Nanobody design against a Lautropia TfoX N-terminal domain-containing protein

The target is a TfoX N-terminal domain-containing protein from Lautropia.

Target sequence: MLGRMAYDETLAQRIRERLAGIPSLREVKMFGGLSFMVDGHIVAFASRSGDMMVRCPPEDEERLLAEAGGTAQPARIGNRKQQQKTTGWITVRADALTEPVFDRWLDIALDYNQRP

Starting nanobody, numbered sequentially along the chain: QVQLQESGGGLVQAGGSLRLSCTTSGFTKQILALSWFRQAPGEEREFVGAISVDFGLIDYADSVKGRFTISRDNAKNTFYLQMNSLKTEDTAVYYCAAEKTDTSDEIEYDDASYWGQGTQVTVSS

Backbone model:
Amino acid sequence: MLGRMAYDETLAQRIRERLAGIPSLREVKMFGGLSFMVDGHIVAFASRSGDMMVRCPPEDEERLLAEAGGTAQPARIGNRKQQQKTTGWITVRADALTEPVFDRWLDIALDYNQRP
Amino acid sequence: QVQLQESGGGLVQAGGSLRLSCTTSGFTKQILALSWFRQAPGEEREFVGAISVDFGLIDYADSVKGRFTISRDNAKNTFYLQMNSLKTEDTAVYYCAAEKTDTSDEIEYDDASYWGQGTQVTVSS
Repeated sequence: MLGRMAYDETLAQRIRERLAGIPSLREVKMFGGLSFMVDGHIVAFASRSGDMMVRCPPEDEERLLAEAGGTAQPARIGNRKQQQKTTGWITVRADALTEPVFDRWLDIALDYNQRP
Repeated sequence: QVQLQESGGGLVQAGGSLRLSCTTSGFTKQILALSWFRQAPGEEREFVGAISVDFGLIDYADSVKGRFTISRDNAKNTFYLQMNSLKTEDTAVYYCAAEKTDTSDEIEYDDASYWGQGTQVTVSS
């Protein structure tokens, strides 16, 4: 049953606290995780596994992944055999979510989300 | 203004394959998920699977895992249900649906905001 699975509550709380001052913030449960929406767009997602998915500029995705040095990977979307090249979504591994890594990725997502 | 149109249904022998299409139009940024449902005669509508619009996470009902695959072609505004290894119990009208969440704190697949008219799939033994 979709929607009955628990997302990582510790990660969700970290994101919630980081975003708490944003008036438009909405939290939406979906796909076994928790989406954080700002101005009607999803900026971050706390997955069941504790990985964090974040929005990034699609044109910067390759560069950002290279700079991450293995702490992040492209979001896996759809069938593995039909994996897309770039989507503008990054998965940051749970075991790599130190405070600086966490803050940097959320800053990237929020900055992109605020562009006109 | 959101419109969903299913196609690709038909008659197929057990063990066969069929691909359903759902053409979408009029989407707003409030549409968060696309899903497939099915309903056999005399039964309640059953969730088959869903894909998130923004980042493509996919969930399947246990009864179809490993046999059915959901995919999406953004360029064609179409999302698909590839059904393999079909069984007679897969016989149903299949519906695509779109979920929006403008006030809810959870996506509710059974209470989808928009529905297609359905396409019949019949699996003969």

All structures and effects on binding are computed, not measured, and reflect how a structure prediction model judges the interface.

Round 1. Together, I51F in CDR2 and D102E in CDR3 are predicted to be harmful. Binder residue 51 only grazes target Phe31 before and after, and Glu102 loses the aspartate's faint contact with target Arg26. Other losses include the hydrogen bond from the binder's Asp54 backbone to target Trp89. The starting design remains the incumbent.

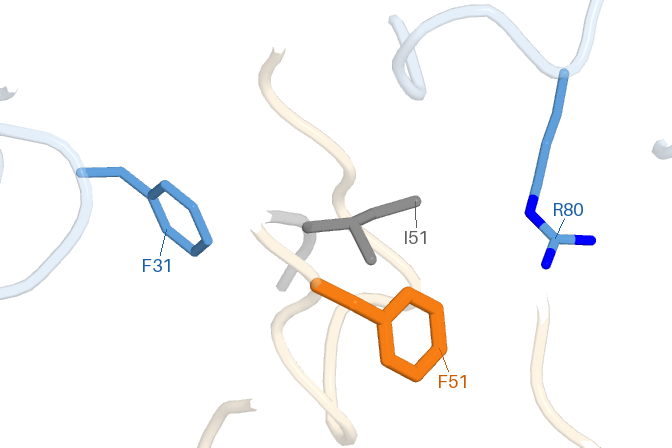
I51F beside target Phe31 and Arg80, with the old side chain gray, the new one orange and target residues blue. Only one of the repeated predictions is pictured each time, with dashes for its possible hydrogen bonds; the discussion ignores those that don't recur across predictions.

Round 2. The prediction for L32W with D102E is strongly harmful. Leu32 in CDR1 rests against target Met30 and Met37, whereas the variant cannot be placed reliably. Tryptophan may be too large for this spot, although its effect is not isolated.

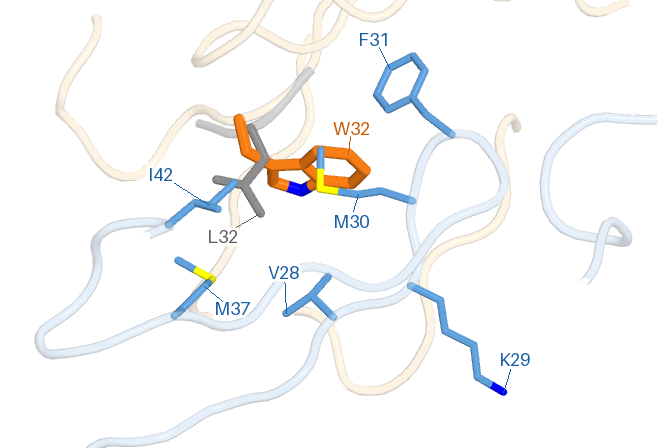
L32W laid onto the incumbent's pose, near target Met30, Met37 and Ile42.

Round 3. D59Y and D102S are predicted to do considerable harm. In the incumbent, Asp59 of CDR2 lies against target Phe31, while binder Asp102 hardly reaches the target. The variant's pose is uncertain, so crowding of Phe31 by the tyrosine is only a possibility.

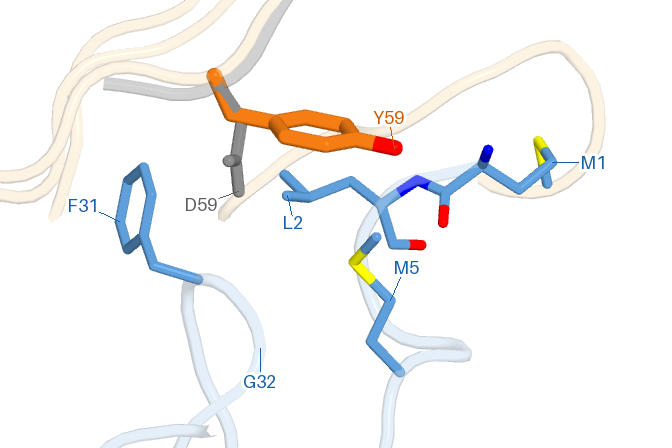
D59Y superimposed on the incumbent's pose, with target Met1, Phe31 and Gly32.

Round 4. Combining F55I with D105R is predicted to be harmful. Phe55 in CDR2 covers a hydrophobic patch formed by the target's strand residues Ile42, Phe45, Met53 and Trp89, and Asp105 in CDR3 pairs its backbone with that of target Lys29. No dependable pose emerges to show which replacement is responsible.

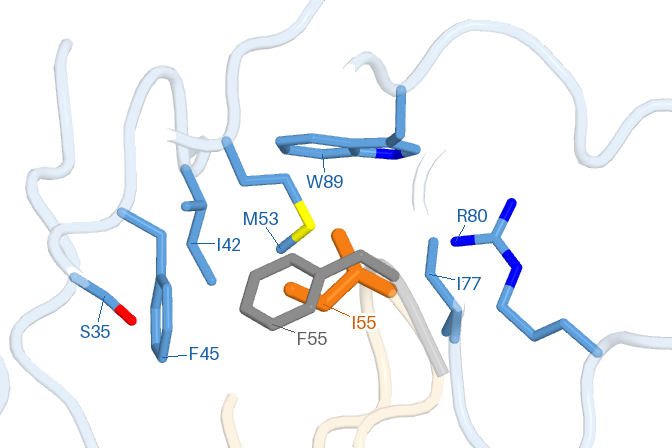
F55I among target Ile42, Phe45, Met53 and Trp89.

Round 5. F55I with G56P is predicted to be very helpful. Binder Ile55 keeps the phenylalanine's hydrophobic partners. Where binder Gly56 makes a backbone hydrogen bond with target Gly78, Pro56 instead nestles against target Met53, Ala75, Ile77, Thr87 and Trp89. The pose shifts, bringing binder Ile51 and Ile58 onto target Ile77, while binder Lys29 and Asp54 stop packing against target His41 and Trp89, respectively. The proline ring plausibly fills nonpolar space and stiffens CDR2, though it may depend on the smaller residue beside it. This variant becomes the incumbent.

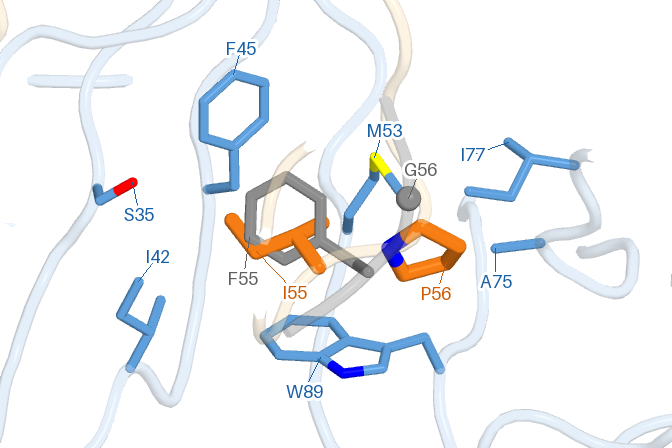
F55I and G56P with target Ile42, Phe45, Met53, Ala75, Ile77 and Trp89.

Round 6. L32I and S104K are predicted to be harmless, leaving the design about level. Binder Ile32 brushes target Val28 and Met30 much as leucine does. Lys104 in CDR3 retains the hydrogen bond to target Arg26, which uses the binder's backbone and so does not require serine. With no gain, neither replacement is kept.

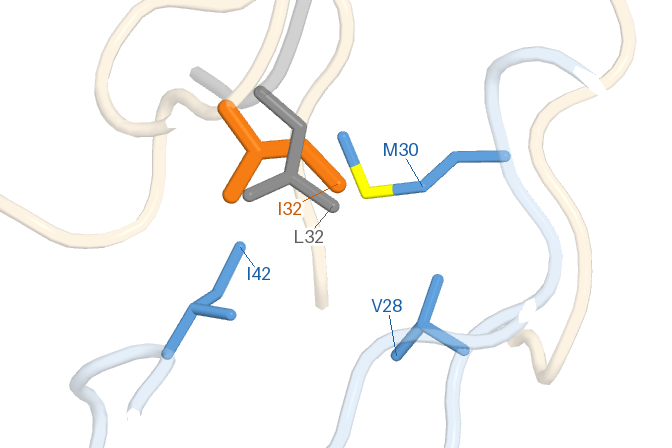
L32I near target Val28, Met30 and Ile42.

Round 7. The pair I55V and P56F is predicted to be very harmful. Both positions sit on the patch around target Met53 and Trp89, and the variant has no credible placement. Valine shortens one side chain while phenylalanine greatly enlarges the next and frees its backbone, which may spoil a close fit.

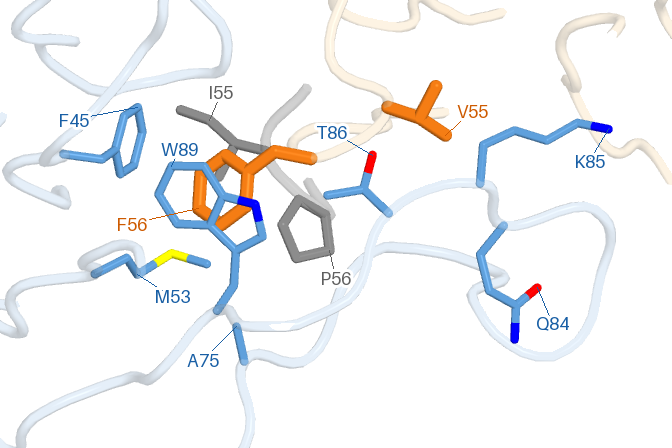
I55V and P56F with target Phe45, Met53, Ala75 and Trp89.

Round 8. Substantial harm is predicted for S52Y with Y109V. The small Ser52 of CDR2 sits against target Phe31, whereas tyrosine leans on target Met30 and hydrogen-bonds to the Phe31 backbone. Val109 in CDR3 loses a marginal contact with Phe31. The binder shifts and picks up other contacts, but its Ala33 and Leu57 leave Phe31 and its Ile58 leaves target Ile77, suggesting that the added bulk displaces it.

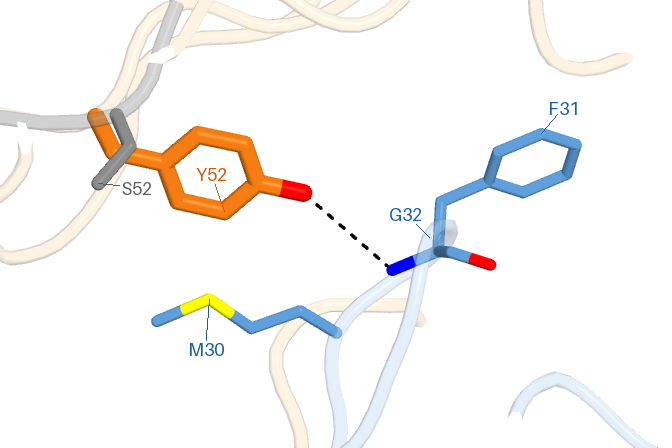
S52Y beside target Met30, Phe31 and Gly32.

Round 9. S52Y, now paired with S104E, is predicted to be strongly harmful. Binder Tyr52 meets target Met30 and the Gly32 backbone, and binder Glu104 loses the hydrogen bond to target Arg26. Target Phe31 trades the binder's Ala33 and Leu57 for its Ser35, Phe37 and Phe47. Since both tyrosine variants shift the pose, position 52 probably needs to stay small.

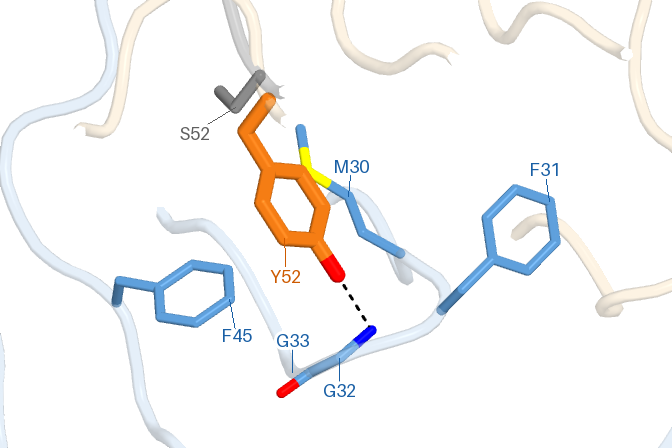
S52Y with target Met30, Phe31, Gly32 and Phe45.

Round 10. I51F and P56I together have a large harmful effect in the prediction. The incumbent's Ile51 and Pro56 both touch Ile77 in a target loop, and the variant yields no trustworthy pose. Both replacements are nonpolar, so hydrophobicity alone appears insufficient here.

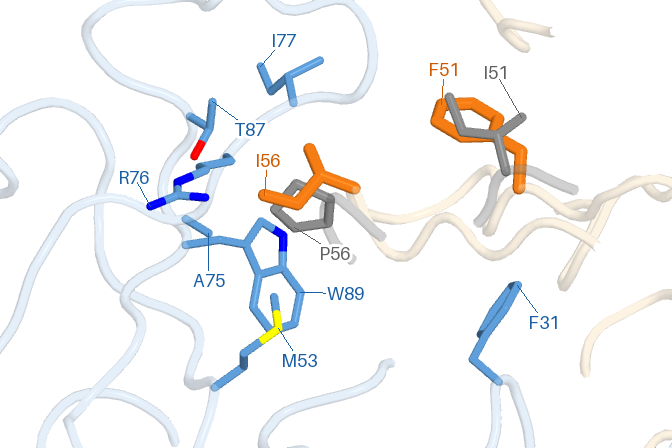
I51F and P56I near target Phe31, Met53, Ile77 and Trp89.

Round 11. D59L with D105Q is predicted to be harmful. Binder Leu59 still contacts target Phe31, and binder Gln105 preserves the backbone pairing with target Lys29. New hydrogen bonds even form to target His41 and the Phe31 backbone, so the contacts do not explain the result.

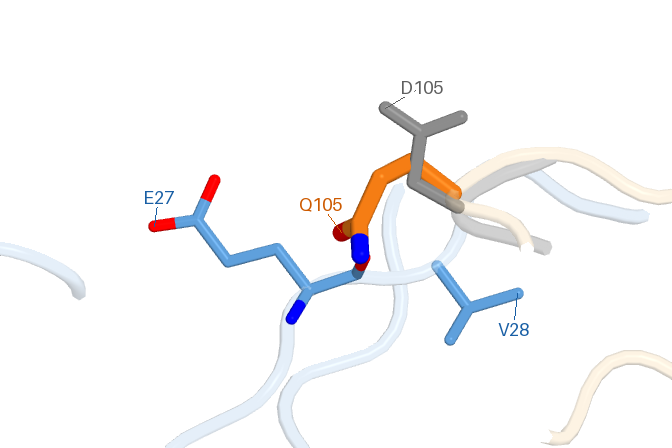
D105Q beside target Glu27 and Val28.

Round 12. For L57F with S104Q, the predicted effect is very harmful. Phe57 in CDR2 keeps leucine's target partners, Phe31, Phe45 and Met53, and binder Gln104 keeps the bond to target Arg26. However, binder Ile51 parts from target Ile77, and binder Pro56 from target Thr87. The larger ring may push its neighbors out of position.

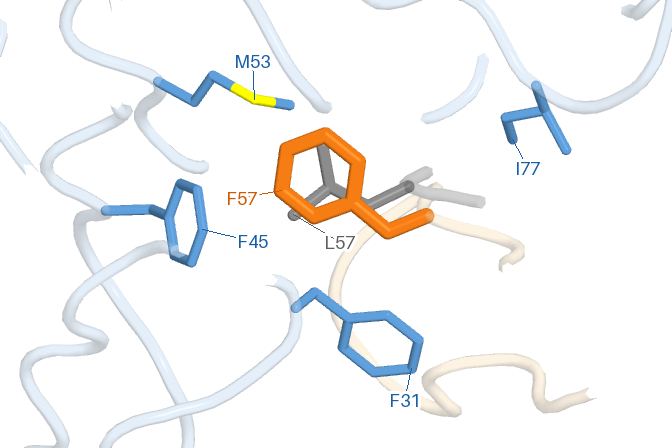
L57F among target Phe31, Phe45, Met53 and Ile77.

Round 13. L32D and S104R are predicted to be severely harmful. Binder Leu32 lightly touches target Val28, Met30 and Ile42, while aspartate makes no lasting contact. Binder Arg104 maintains the backbone bond to target Arg26. Because round 6 tolerates a positive charge at 104, the likelier cause is a carboxylate facing nonpolar surface.

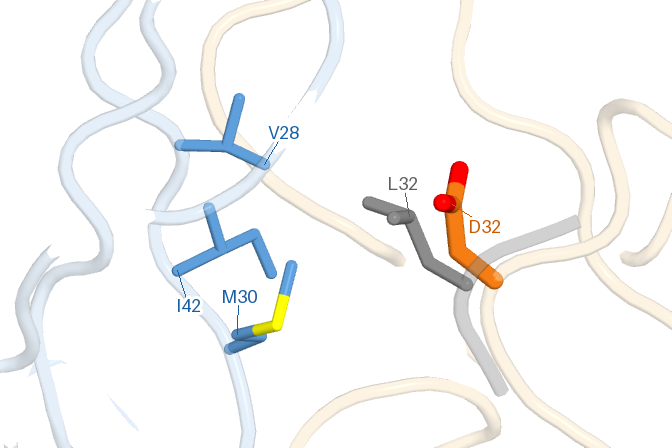
L32D near target Val28, Met30 and Ile42.

Round 14. Introducing S104Y and E106W into CDR3 is predicted to be harmful. Trp106 keeps the glutamate's contact with target Lys29 and adds target Arg4, but Tyr104 only skims target Arg26 and Glu27. The added packing may not repay the lost hydrogen bond to Arg26.

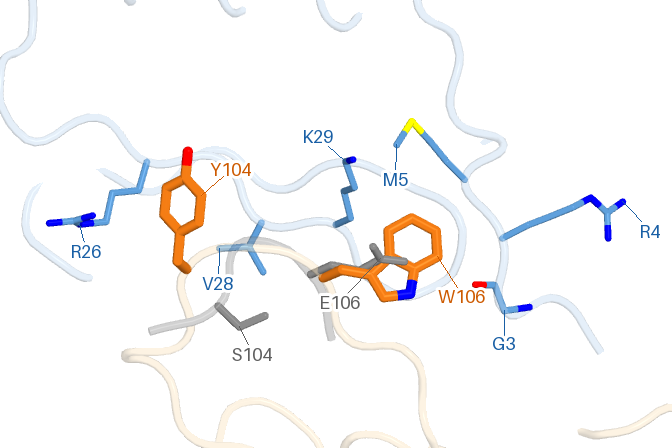
S104Y and E106W with target Arg4, Arg26 and Lys29.

Round 15. D54Y plus P56V is predicted to be highly harmful. The incumbent holds target Trp89 through both its Asp54 backbone and its Pro56 ring, whereas the variant's placement is unresolved. Every replacement of Pro56 fares much worse, which argues for proline, although each comes with a second change.

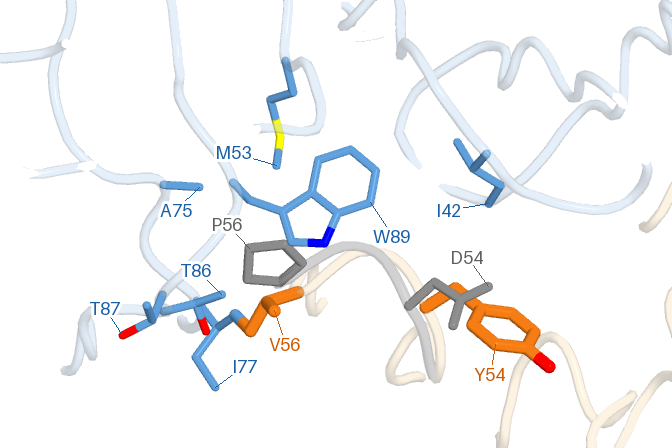
D54Y and P56V near target Ile42, Met53, Ile77 and Trp89.

Round 16. S52A and T101K are predicted to be helpful. Binder Ala52 stays against target Phe31, Lys101 in CDR3 retains the backbone bond to target Arg26, and binder Leu32 settles onto target Met30. A methyl group may suit the aromatic ring better than serine's hydroxyl, but the contacts change little and neither replacement can take sole credit. Both pass into the new incumbent.

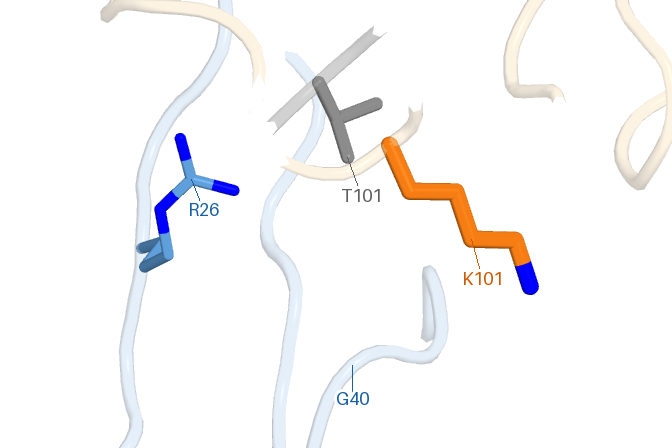
T101K beside target Arg26 and Gly40.

Round 17. A52S with D54E is predicted to be harmless but no improvement. Binder Ser52 contacts target Phe31 as alanine does. Binder Glu54 keeps the backbone bond to target Trp89 and adds hydrogen bonds to target His41 and the Ile42 backbone. These gains may be minor or may be offset by the return to serine. The incumbent stands.

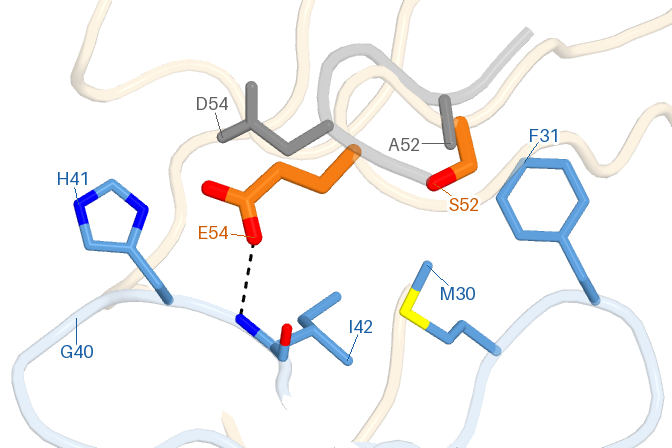
A52S and D54E with target Phe31, His41 and Ile42.

The best design comes from round 16 and carries S52A, F55I, G56P and T101K. Its interface is modelled with confidence and is predicted to be far better than the starting one.

Final sequence: QVQLQESGGGLVQAGGSLRLSCTTSGFTKQILALSWFRQAPGEEREFVGAIAVDIPLIDYADSVKGRFTISRDNAKNTFYLQMNSLKTEDTAVYYCAAEKKDTSDEIEYDDASYWGQGTQVTVSS

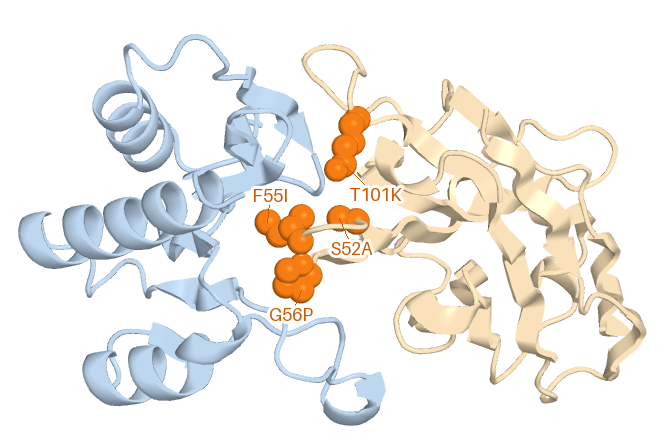
The final complex, with the target pale blue, the binder pale orange and side chains that differ from the start as orange spheres.

The predictions favor a compact, nonpolar CDR2. Binder Ile55, Pro56 and Leu57 cover the patch around target Phe45, Met53 and Trp89, while binder Ile51 and Ile58 hold target Ile77. Target Phe31 is best accommodated by small binder residues: Ala33, Ala50 and alanine or serine at 52. Binder position 32 suits leucine or isoleucine near target Met30.

CDR3 engages target Arg26 and Lys29 mainly through the backbone of binder positions 101, 104, 105 and 107, which allows some side-chain variation, such as lysine at 101 or 104. As far as paired replacements can show, the predictions disfavor aromatic bulk at binder positions 51, 52 and 57, aspartate or tryptophan at 32, and loss of Pro56. Extra contacts alone do not ensure better predicted binding.